# Substitutions in a minibinder against a Chitiniphilus chemotaxis protein

The target is a chemotaxis protein from Chitiniphilus, or possibly one domain of it.

Target sequence: MDFDHAIMAHAEWRLKFTLAIGRQEQIDVAHVDADDCCTLGVWLKGDAGQLFGKLPAWADCVRLHEQFHHEASKVAATINGGHYYEAENMLLPGSSYCQASNELTGALNQLRDQAGL

Starting binder sequence: SARRLIRALRELDEEALRYVLTMMLFGYDRNPDQRRQMRRFIENLIDNSDNEEVREAFRAYLDTIDSIRDSEDDAERYRALLRFLREILRHV

Modelled complex:
Amino acid sequence: MDFDHAIMAHAEWRLKFTLAIGRQEQIDVAHVDADDCCTLGVWLKGDAGQLFGKLPAWADCVRLHEQFHHEASKVAATINGGHYYEAENMLLPGSSYCQASNELTGALNQLRDQAGL
Amino acid sequence: SARRLIRALRELDEEALRYVLTMMLFGYDRNPDQRRQMRRFIENLIDNSDNEEVREAFRAYLDTIDSIRDSEDDAERYRALLRFLREILRHV
Repeated sequence: MDFDHAIMAHAEWRLKFTLAIGRQEQIDVAHVDADDCCTLGVWLKGDAGQLFGKLPAWADCVRLHEQFHHEASKVAATINGGHYYEAENMLLPGSSYCQASNELTGALNQLRDQAGL
Repeated sequence: SARRLIRALRELDEEALRYVLTMMLFGYDRNPDQRRQMRRFIENLIDNSDNEEVREAFRAYLDTIDSIRDSEDDAERYRALLRFLREILRHV
């Protein structure tokens, strides 16, 4: 698993939402689970679970990955509802979206460290 | 200094621009892990870029972020960055 690529793929959603807000465009809800995010989820529940499933950071990654997608889905729904000012506020530092993003990044770095990767 | 960064960003291809803008947005959080990850990514871009203008612009960006990272007004800086990014992306 390329951890830097996985972290970047999830961080990129903030830019995608920022662009959609500014252009007043719809978010394709299917792409909220973009292939890069789906790739991390598959790896976490597959090979990572077999190799690192006893590491505390693995369980955190599984949980926080799901929490991130939950927060991202709320932002996408807000954008698709035409509530662009609210969606922009949902992306501010200190928001629950940013907290979920930060916690997932921290857990991925911890898993990398605990796994010796 | 902002005009130089805008000019350098406009010379990137779309894929590189997208990643750079993502990392700039990523680096505005107060989370030390997020800041470290952003810095690592941008330093790798500098090391792998053949374009000296791009390298110089990103070094200047990192220096700027280091000088303002203790600012108390994160929300206002983030909103200003969003207005800046929207303006750039309308012209790319």

All structures and binding effects described here are computed, not measured.

## Round 1: Y19Q

Problem: Y19 sits in the binder's helix 2. How does the design fare when this aromatic residue becomes glutamine?

Solution: It scores far above the starting design, and Y19Q is carried forward as the running best. Both side chains rest against target M8. Elsewhere, binder R86 gains a hydrogen bond to the target's T18 backbone, and binder L89 reaches target L15 as binder L21 leaves it. Hydrogen bonds from the binder's L25 backbone to target R14, and from binder Q34 to the target's S101 backbone, disappear. A smaller, polar residue may let the helices settle more favorably.

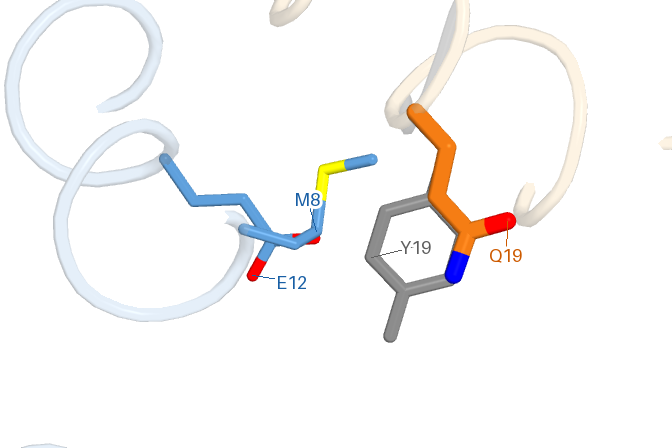
Binder Y19Q beside target M8 and E12, with the old side chain gray, the new one orange and target residues blue. Here and below, any dashes link polar atoms that lie close in one sampled model; the discussion ignores those that don't recur across predictions.

## Round 2: Q34E

Problem: What happens when the amide of Q34, in binder helix 3, becomes a carboxylate?

Solution: The variant ranks far lower than the running best. Q34 hydrogen-bonds to target S101 and N102 and lies against N102 and T105, whereas the E34 binder cannot be placed reliably on the target. Glutamate has a similar shape, but its side chain is charged and cannot donate a hydrogen bond, either of which may be the cause.

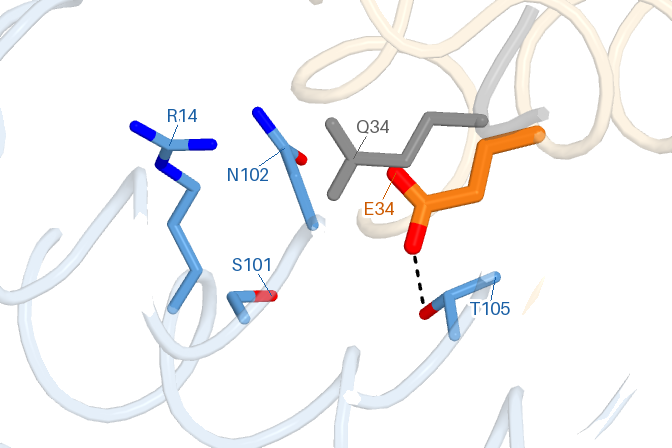
Binder Q34E with target R14, S101, N102 and T105.

## Round 3: R40M

Problem: Methionine replaces the positively charged R40 in binder helix 3. What is the effect?

Solution: The substitution is predicted to be neutral, and the running best keeps R40. Arginine forms a salt bridge with target D4 but also sits near the positive target R112. Methionine makes no lasting contact. An attraction and a repulsion vanish together and may roughly cancel.

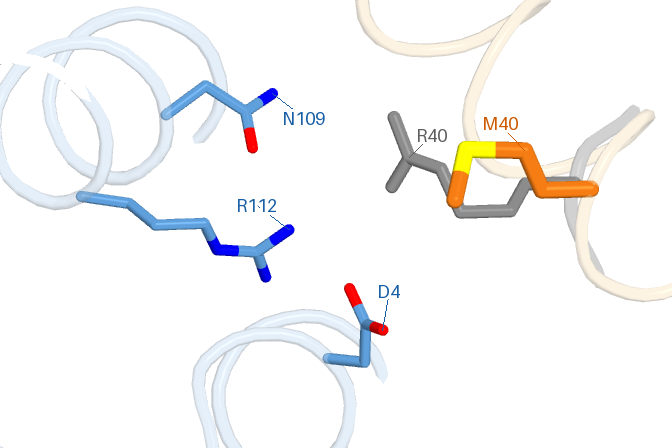
Binder R40M with target D4, N109 and R112.

## Round 4: L89K

Problem: How does lysine compare with leucine at position 89, in binder helix 5?

Solution: Lysine is inferior by the score. L89 rests on target L15 and L19, while K89 hydrogen-bonds to the target's G22 backbone and lies against the like-charged R23. Binder F26 also loses touch with target I7 and T105. The new bond probably cannot make up for lost hydrophobic packing and added repulsion.

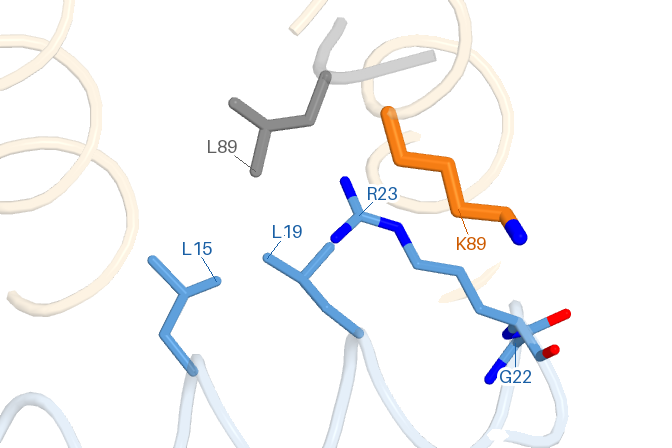
Binder L89K with target L15, L19, G22 and R23.

## Round 5: L85F

Problem: What does a larger, aromatic side chain do in place of L85, in binder helix 5?

Solution: L85F scores about level with the running best and is not kept. Leucine only grazes target L15, and phenylalanine finds no consistent partner on the target. The extra bulk seems to add nothing to the interface.

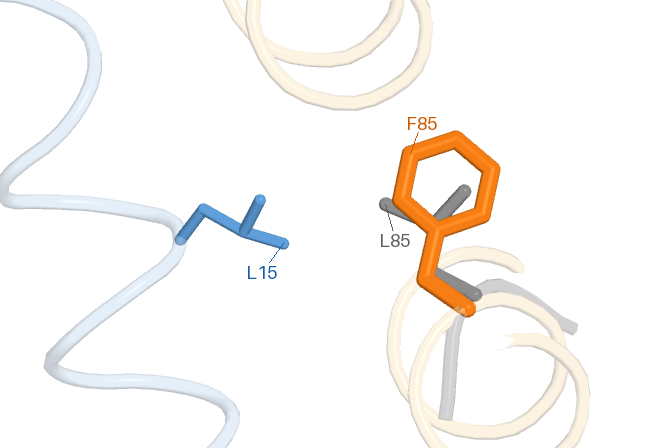
Binder L85F with target L15.

## Round 6: Q19L

Problem: Position 19 in binder helix 2 changes from glutamine to hydrophobic leucine. Where does this variant rank?

Solution: It ranks far lower, so Q19 stays. Glutamine packs against target M8, which leucine merely brushes. Binder R86 loses its packing and hydrogen bond with target T18, while binder L21 and L25 recover their starting contacts. Since both tyrosine and leucine trail glutamine, a flexible polar side chain may support a better seating of the binder.

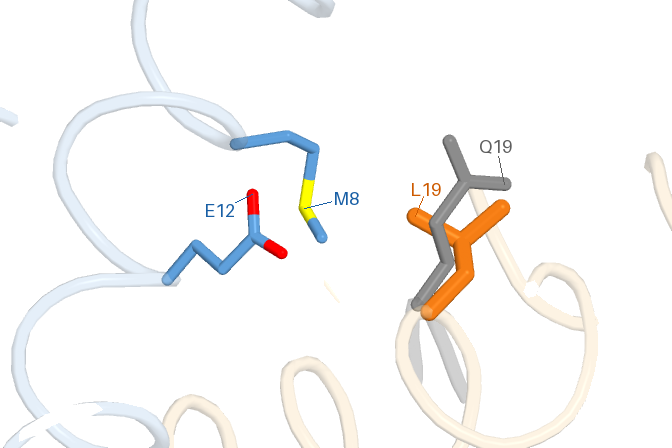
Binder Q19L with target M8 and E12.

## Round 7: N31T

Problem: N31 lies in the loop between binder helices 2 and 3. How does threonine fare there?

Solution: N31T is predicted to be strongly deleterious. Asparagine leans on target N102, but threonine holds no stable contact. Binder Q37 shifts its hydrogen bond from target D4 to N109, and binder R40 loses its salt bridge to D4. Threonine branches next to the backbone and may reshape the loop, displacing the helix that follows.

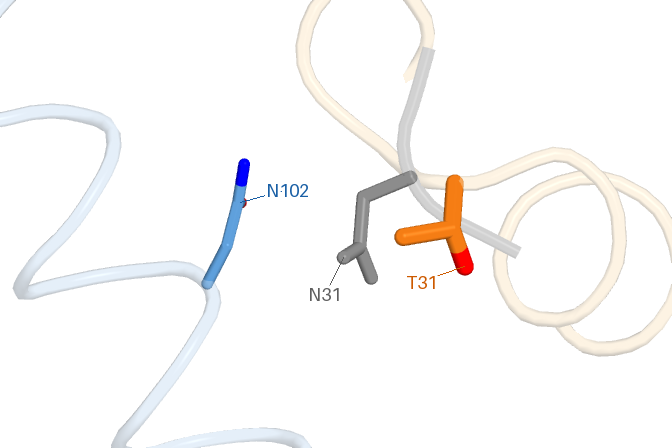
Binder N31T with target N102.

## Round 8: Y78H

Problem: What follows from exchanging Y78, in binder helix 5, for the smaller ring of histidine?

Solution: The design scores below the running best. Histidine retains the hydrogen bond to target R14 and the packing against L92 and P93, but lacks tyrosine's hydrogen bond to the target's L91 backbone. Binder L82 also parts from target E88, and binder R86 loses its bond to target T18. The longer reach of the tyrosine hydroxyl probably matters.

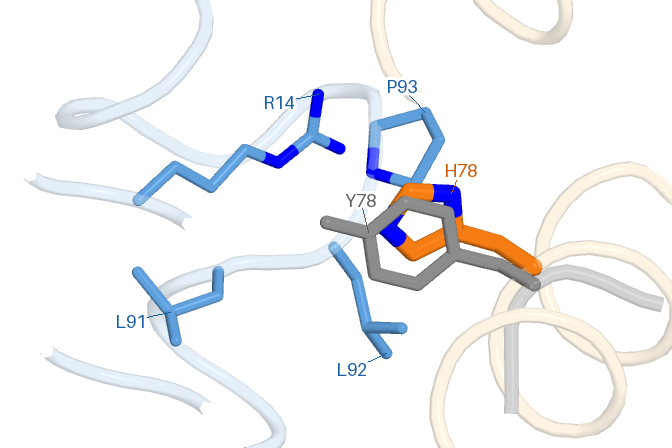
Binder Y78H with target R14, L91, L92 and P93.

## Round 9: A75L

Problem: The small A75 in binder helix 5 grows into a leucine. How does the design respond?

Solution: By the score, it is far inferior to the running best. Alanine scarcely reaches target L92, and leucine does pack against it. However, binder F26 loses target I7 and T105, and binder Q34 also loses T105. Added bulk here may tilt the binder away from more valuable contacts.

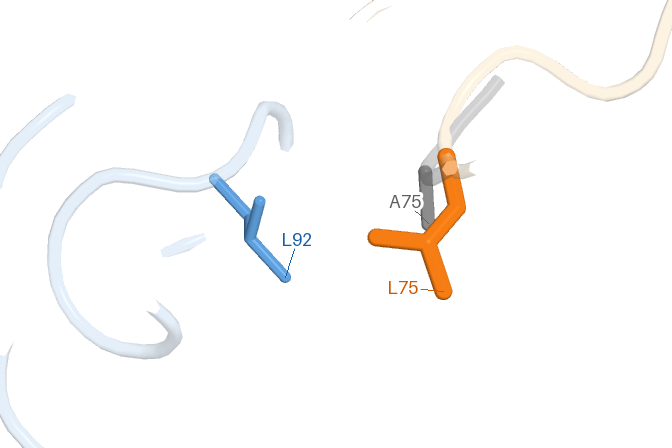
Binder A75L with target L92.

## Round 10: R86I

Problem: What is the result of replacing R86, in binder helix 5, with isoleucine?

Solution: R86I ranks lower than the running best. Arginine lies along target T18 and G22, hydrogen-bonds to the T18 backbone and forms a salt bridge with E88. Isoleucine keeps only the packing against T18. The site appears to favor a long side chain whose charged tip can also donate hydrogen bonds.

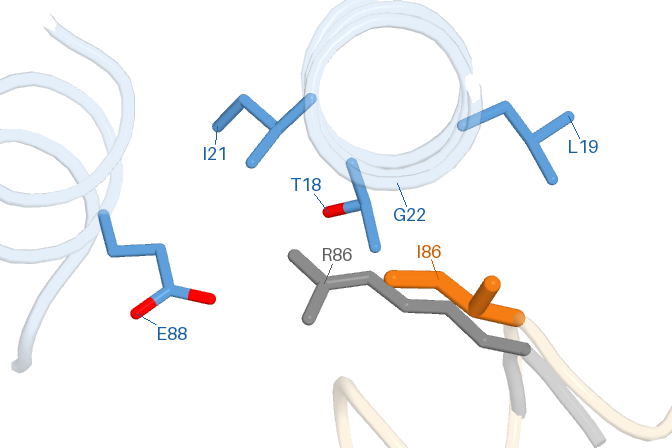
Binder R86I with target T18, L19, I21, G22 and E88.

## Round 11: L82M

Problem: Leucine and methionine are both hydrophobic. How do they compare at position 82 of binder helix 5?

Solution: Methionine scores below leucine. L82 touches target T18 and E88, while M82 touches only T18. Binder R86 also loses its hydrogen bond to the T18 backbone, and gains at binder L21, L25 and Y78 apparently do not compensate. Leucine's branched tip may fill this space better than a flexible chain.

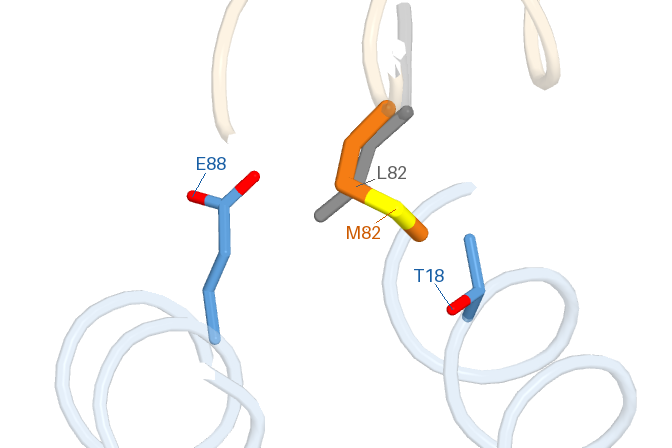
Binder L82M with target T18 and E88.

## Round 12: T22I

Problem: T22 in binder helix 2 becomes isoleucine, which is similarly branched but larger and nonpolar. What is the outcome?

Solution: The variant scores far below the running best. Isoleucine keeps threonine's packing against target M8, A11 and E12 and adds L15, so the contacts do not explain the drop. Crowding or loss of the hydroxyl is a possible cause.

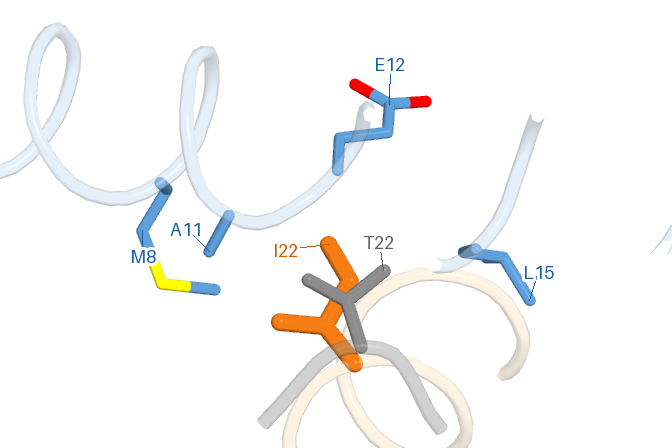
Binder T22I with target M8, A11, E12 and L15.

## Round 13: D29W

Problem: How does tryptophan fare in place of D29, in the loop after binder helix 2?

Solution: D29W is predicted to be highly deleterious. Aspartate forms a salt bridge with target R14 and sits against C98. With tryptophan, the binder has no dependable modelled position on the target. Loss of the charge pair and the arrival of a bulky ring could each contribute.

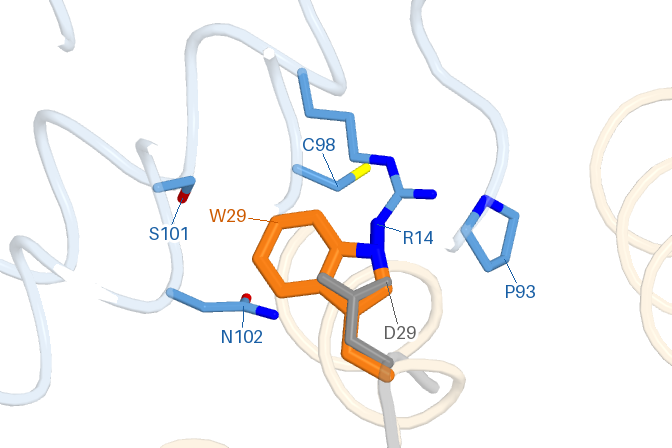
Binder D29W with target R14, P93, C98, S101 and N102.

## Round 14: Q34R

Problem: What does a long, positive side chain do at position 34 of binder helix 3?

Solution: Q34R is inferior to the running best by the score. Arginine preserves hydrogen bonds to target S101 and N102 and adds others to T105 and the S101 backbone, but brings its charge close to target R14. Binder N31 loses target N102, and binder Q37 loses target D4 and I7. Together with Q34E, this suggests that a neutral amide suits the site better than either charge.

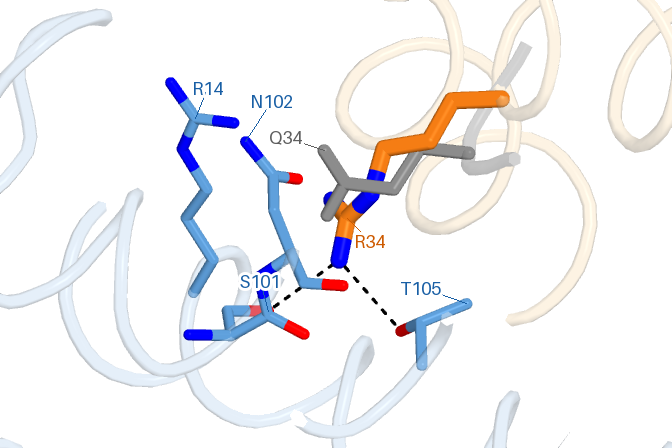
Binder Q34R with target R14, S101, N102 and T105.

## Round 15: F26L

Problem: Leucine replaces the aromatic F26 in binder helix 2. Where does the design land?

Solution: It ranks lower than the running best. The phenyl ring spans target I7, A11 and T105, whereas leucine only skims A11 and R14. The salt bridge between binder R40 and target D4 also goes, as does the contact of binder L89 with target L15. Leucine is probably too small to cover this patch.

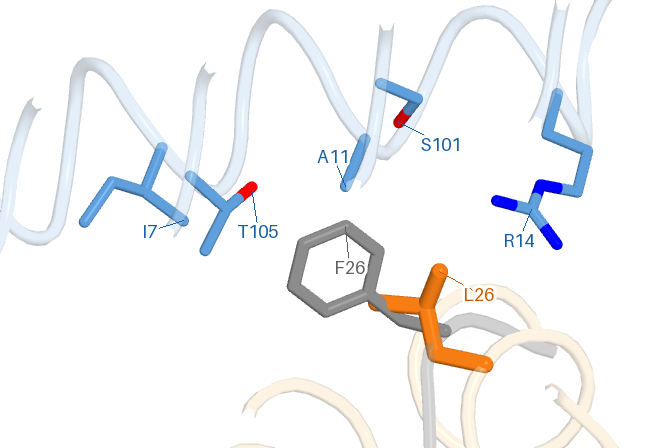
Binder F26L with target I7, A11, R14, S101 and T105.

## Round 16: Q37W

Problem: What happens when Q37, in binder helix 3, becomes tryptophan?

Solution: The substitution is predicted to be deleterious. Glutamine hydrogen-bonds to target D4 and rests on I7. Tryptophan lies against both but loses the bond. Although binder L25, A75 and Y78 gain contacts, a large ring seems a poorer neighbor for the charged D4 than an amide.

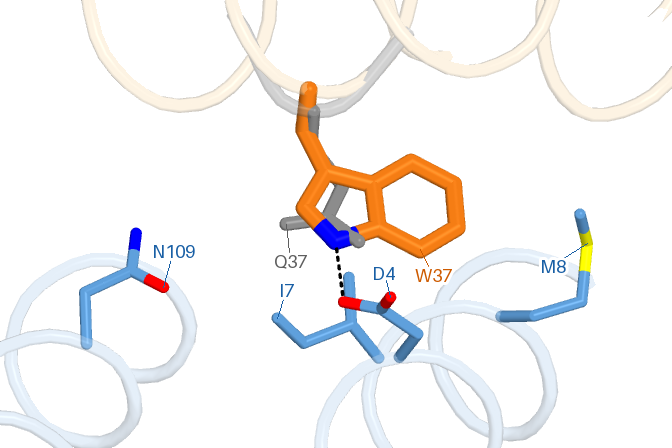
Binder Q37W with target D4, I7, M8 and N109.

## Round 17: N31D

Problem: Aspartate has nearly the shape of asparagine. How does it compare at binder loop position 31?

Solution: N31D scores below the running best. Both residues touch target N102, so the contacts offer no explanation. Another negative charge near binder D29 and D33 may be unfavorable. Taken with N31T, the result suggests that both the shape and the neutrality of asparagine matter.

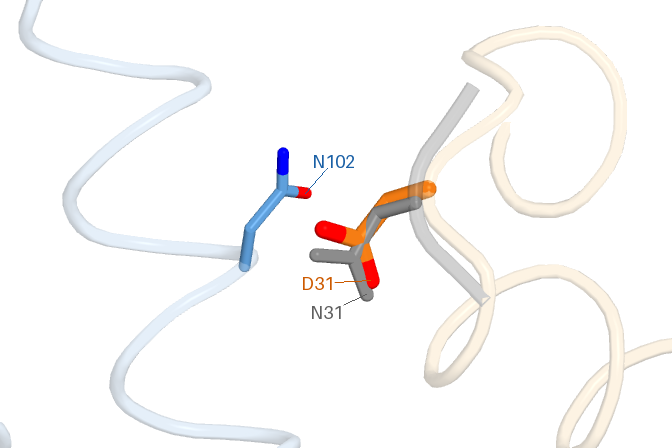
Binder N31D with target N102.

## Round 18: R18D

Problem: What is the effect of reversing the charge at position 18, in binder helix 2?

Solution: R18D ranks far lower. In the running best, R18 makes only glancing contact with target L15 and L19, yet with aspartate the binder's placement becomes uncertain. Those light contacts hardly explain this. R18 pairs with target E12 in the starting design, so repulsion between D18 and that glutamate is plausible.

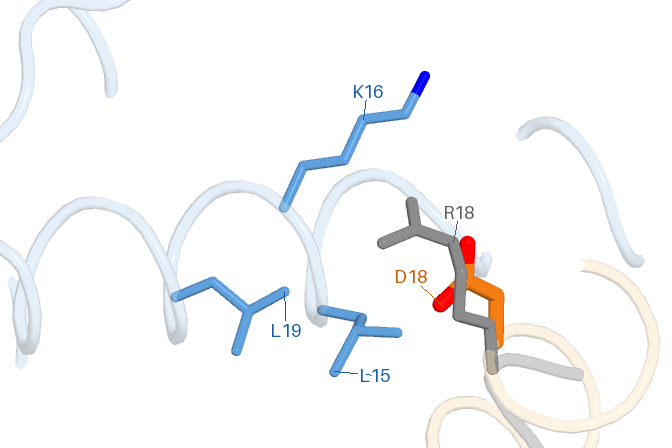
Binder R18D with target L15, K16 and L19.

## Round 19: L85V

Problem: How does the design fare when L85, in binder helix 5, is shortened to valine?

Solution: It is far superior by the score, and L85V joins Y19Q in the running best. Valine, like leucine, only grazes target L15, so direct contacts do not account for the gain. Valine may help helix 5 settle against the rest of the binder, although the neutral L85F shows that size alone does not set the ranking.

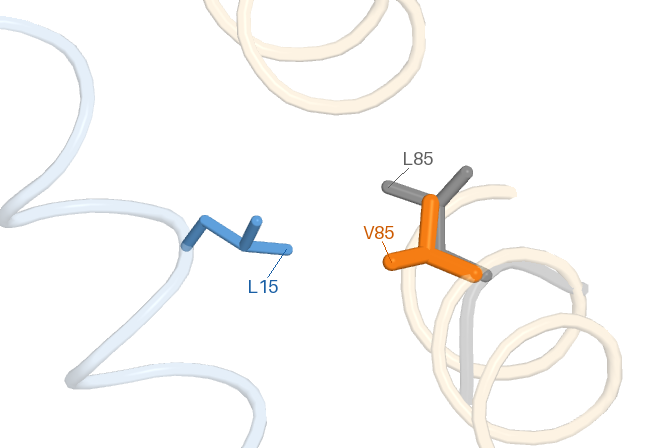
Binder L85V with target L15.

## The Y19Q/L85V design

The overall best design is Y19Q/L85V, which scores far above the start.

Final binder sequence: SARRLIRALRELDEEALRQVLTMMLFGYDRNPDQRRQMRRFIENLIDNSDNEEVREAFRAYLDTIDSIRDSEDDAERYRALLRFVREILRHV

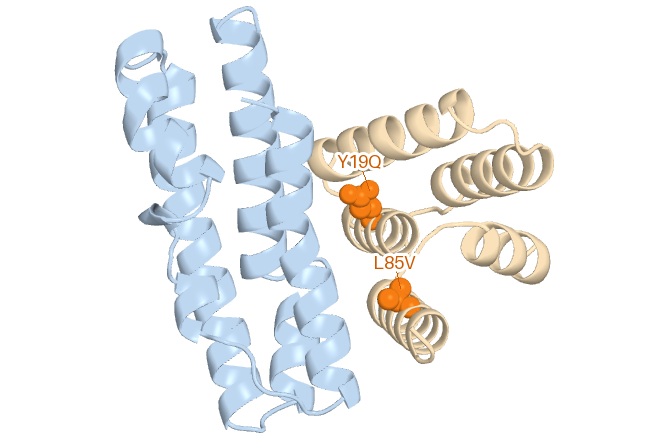
The whole final complex, with the target pale blue, the binder pale orange and the side chains of binder Q19 and V85 as orange spheres.

## What this target wants from a binder

The predictions favor close-fitting packing along the target helix that carries I7, M8, A11, L15 and L19. On the binder, that means a small threonine at 22, an aromatic ring at 26 and a hydrophobic leucine at 89. Binder M23 and F41 also meet target M8, though no round varies them.

Around that patch, the predictions favor specific polar partners. Binder D29 supplies a negative charge for target R14, and binder Y78 combines a hydrogen bond to R14 with ring packing against target L92 and P93. Neutral amides at binder 31 and 34 suit the target's S101 and N102 region, and another at 37 suits target D4. Binder R86 and the branched L82 both span target T18 and E88.

The gains in predicted binding come from glutamine at 19 and valine at 85, both with modest direct contact, so such positions deserve attention. Binder position 40 tolerates methionine, and 85 tolerates phenylalanine, without benefit.

The predictions disfavor acidic residues at binder 18, 31 and 34, threonine at 31, leucine at 19, and positive charges at 34 and 89, where they approach target arginines. They also disfavor the bulkier side chains tried at 22, 29, 37 and 75, even where these add packing against the target.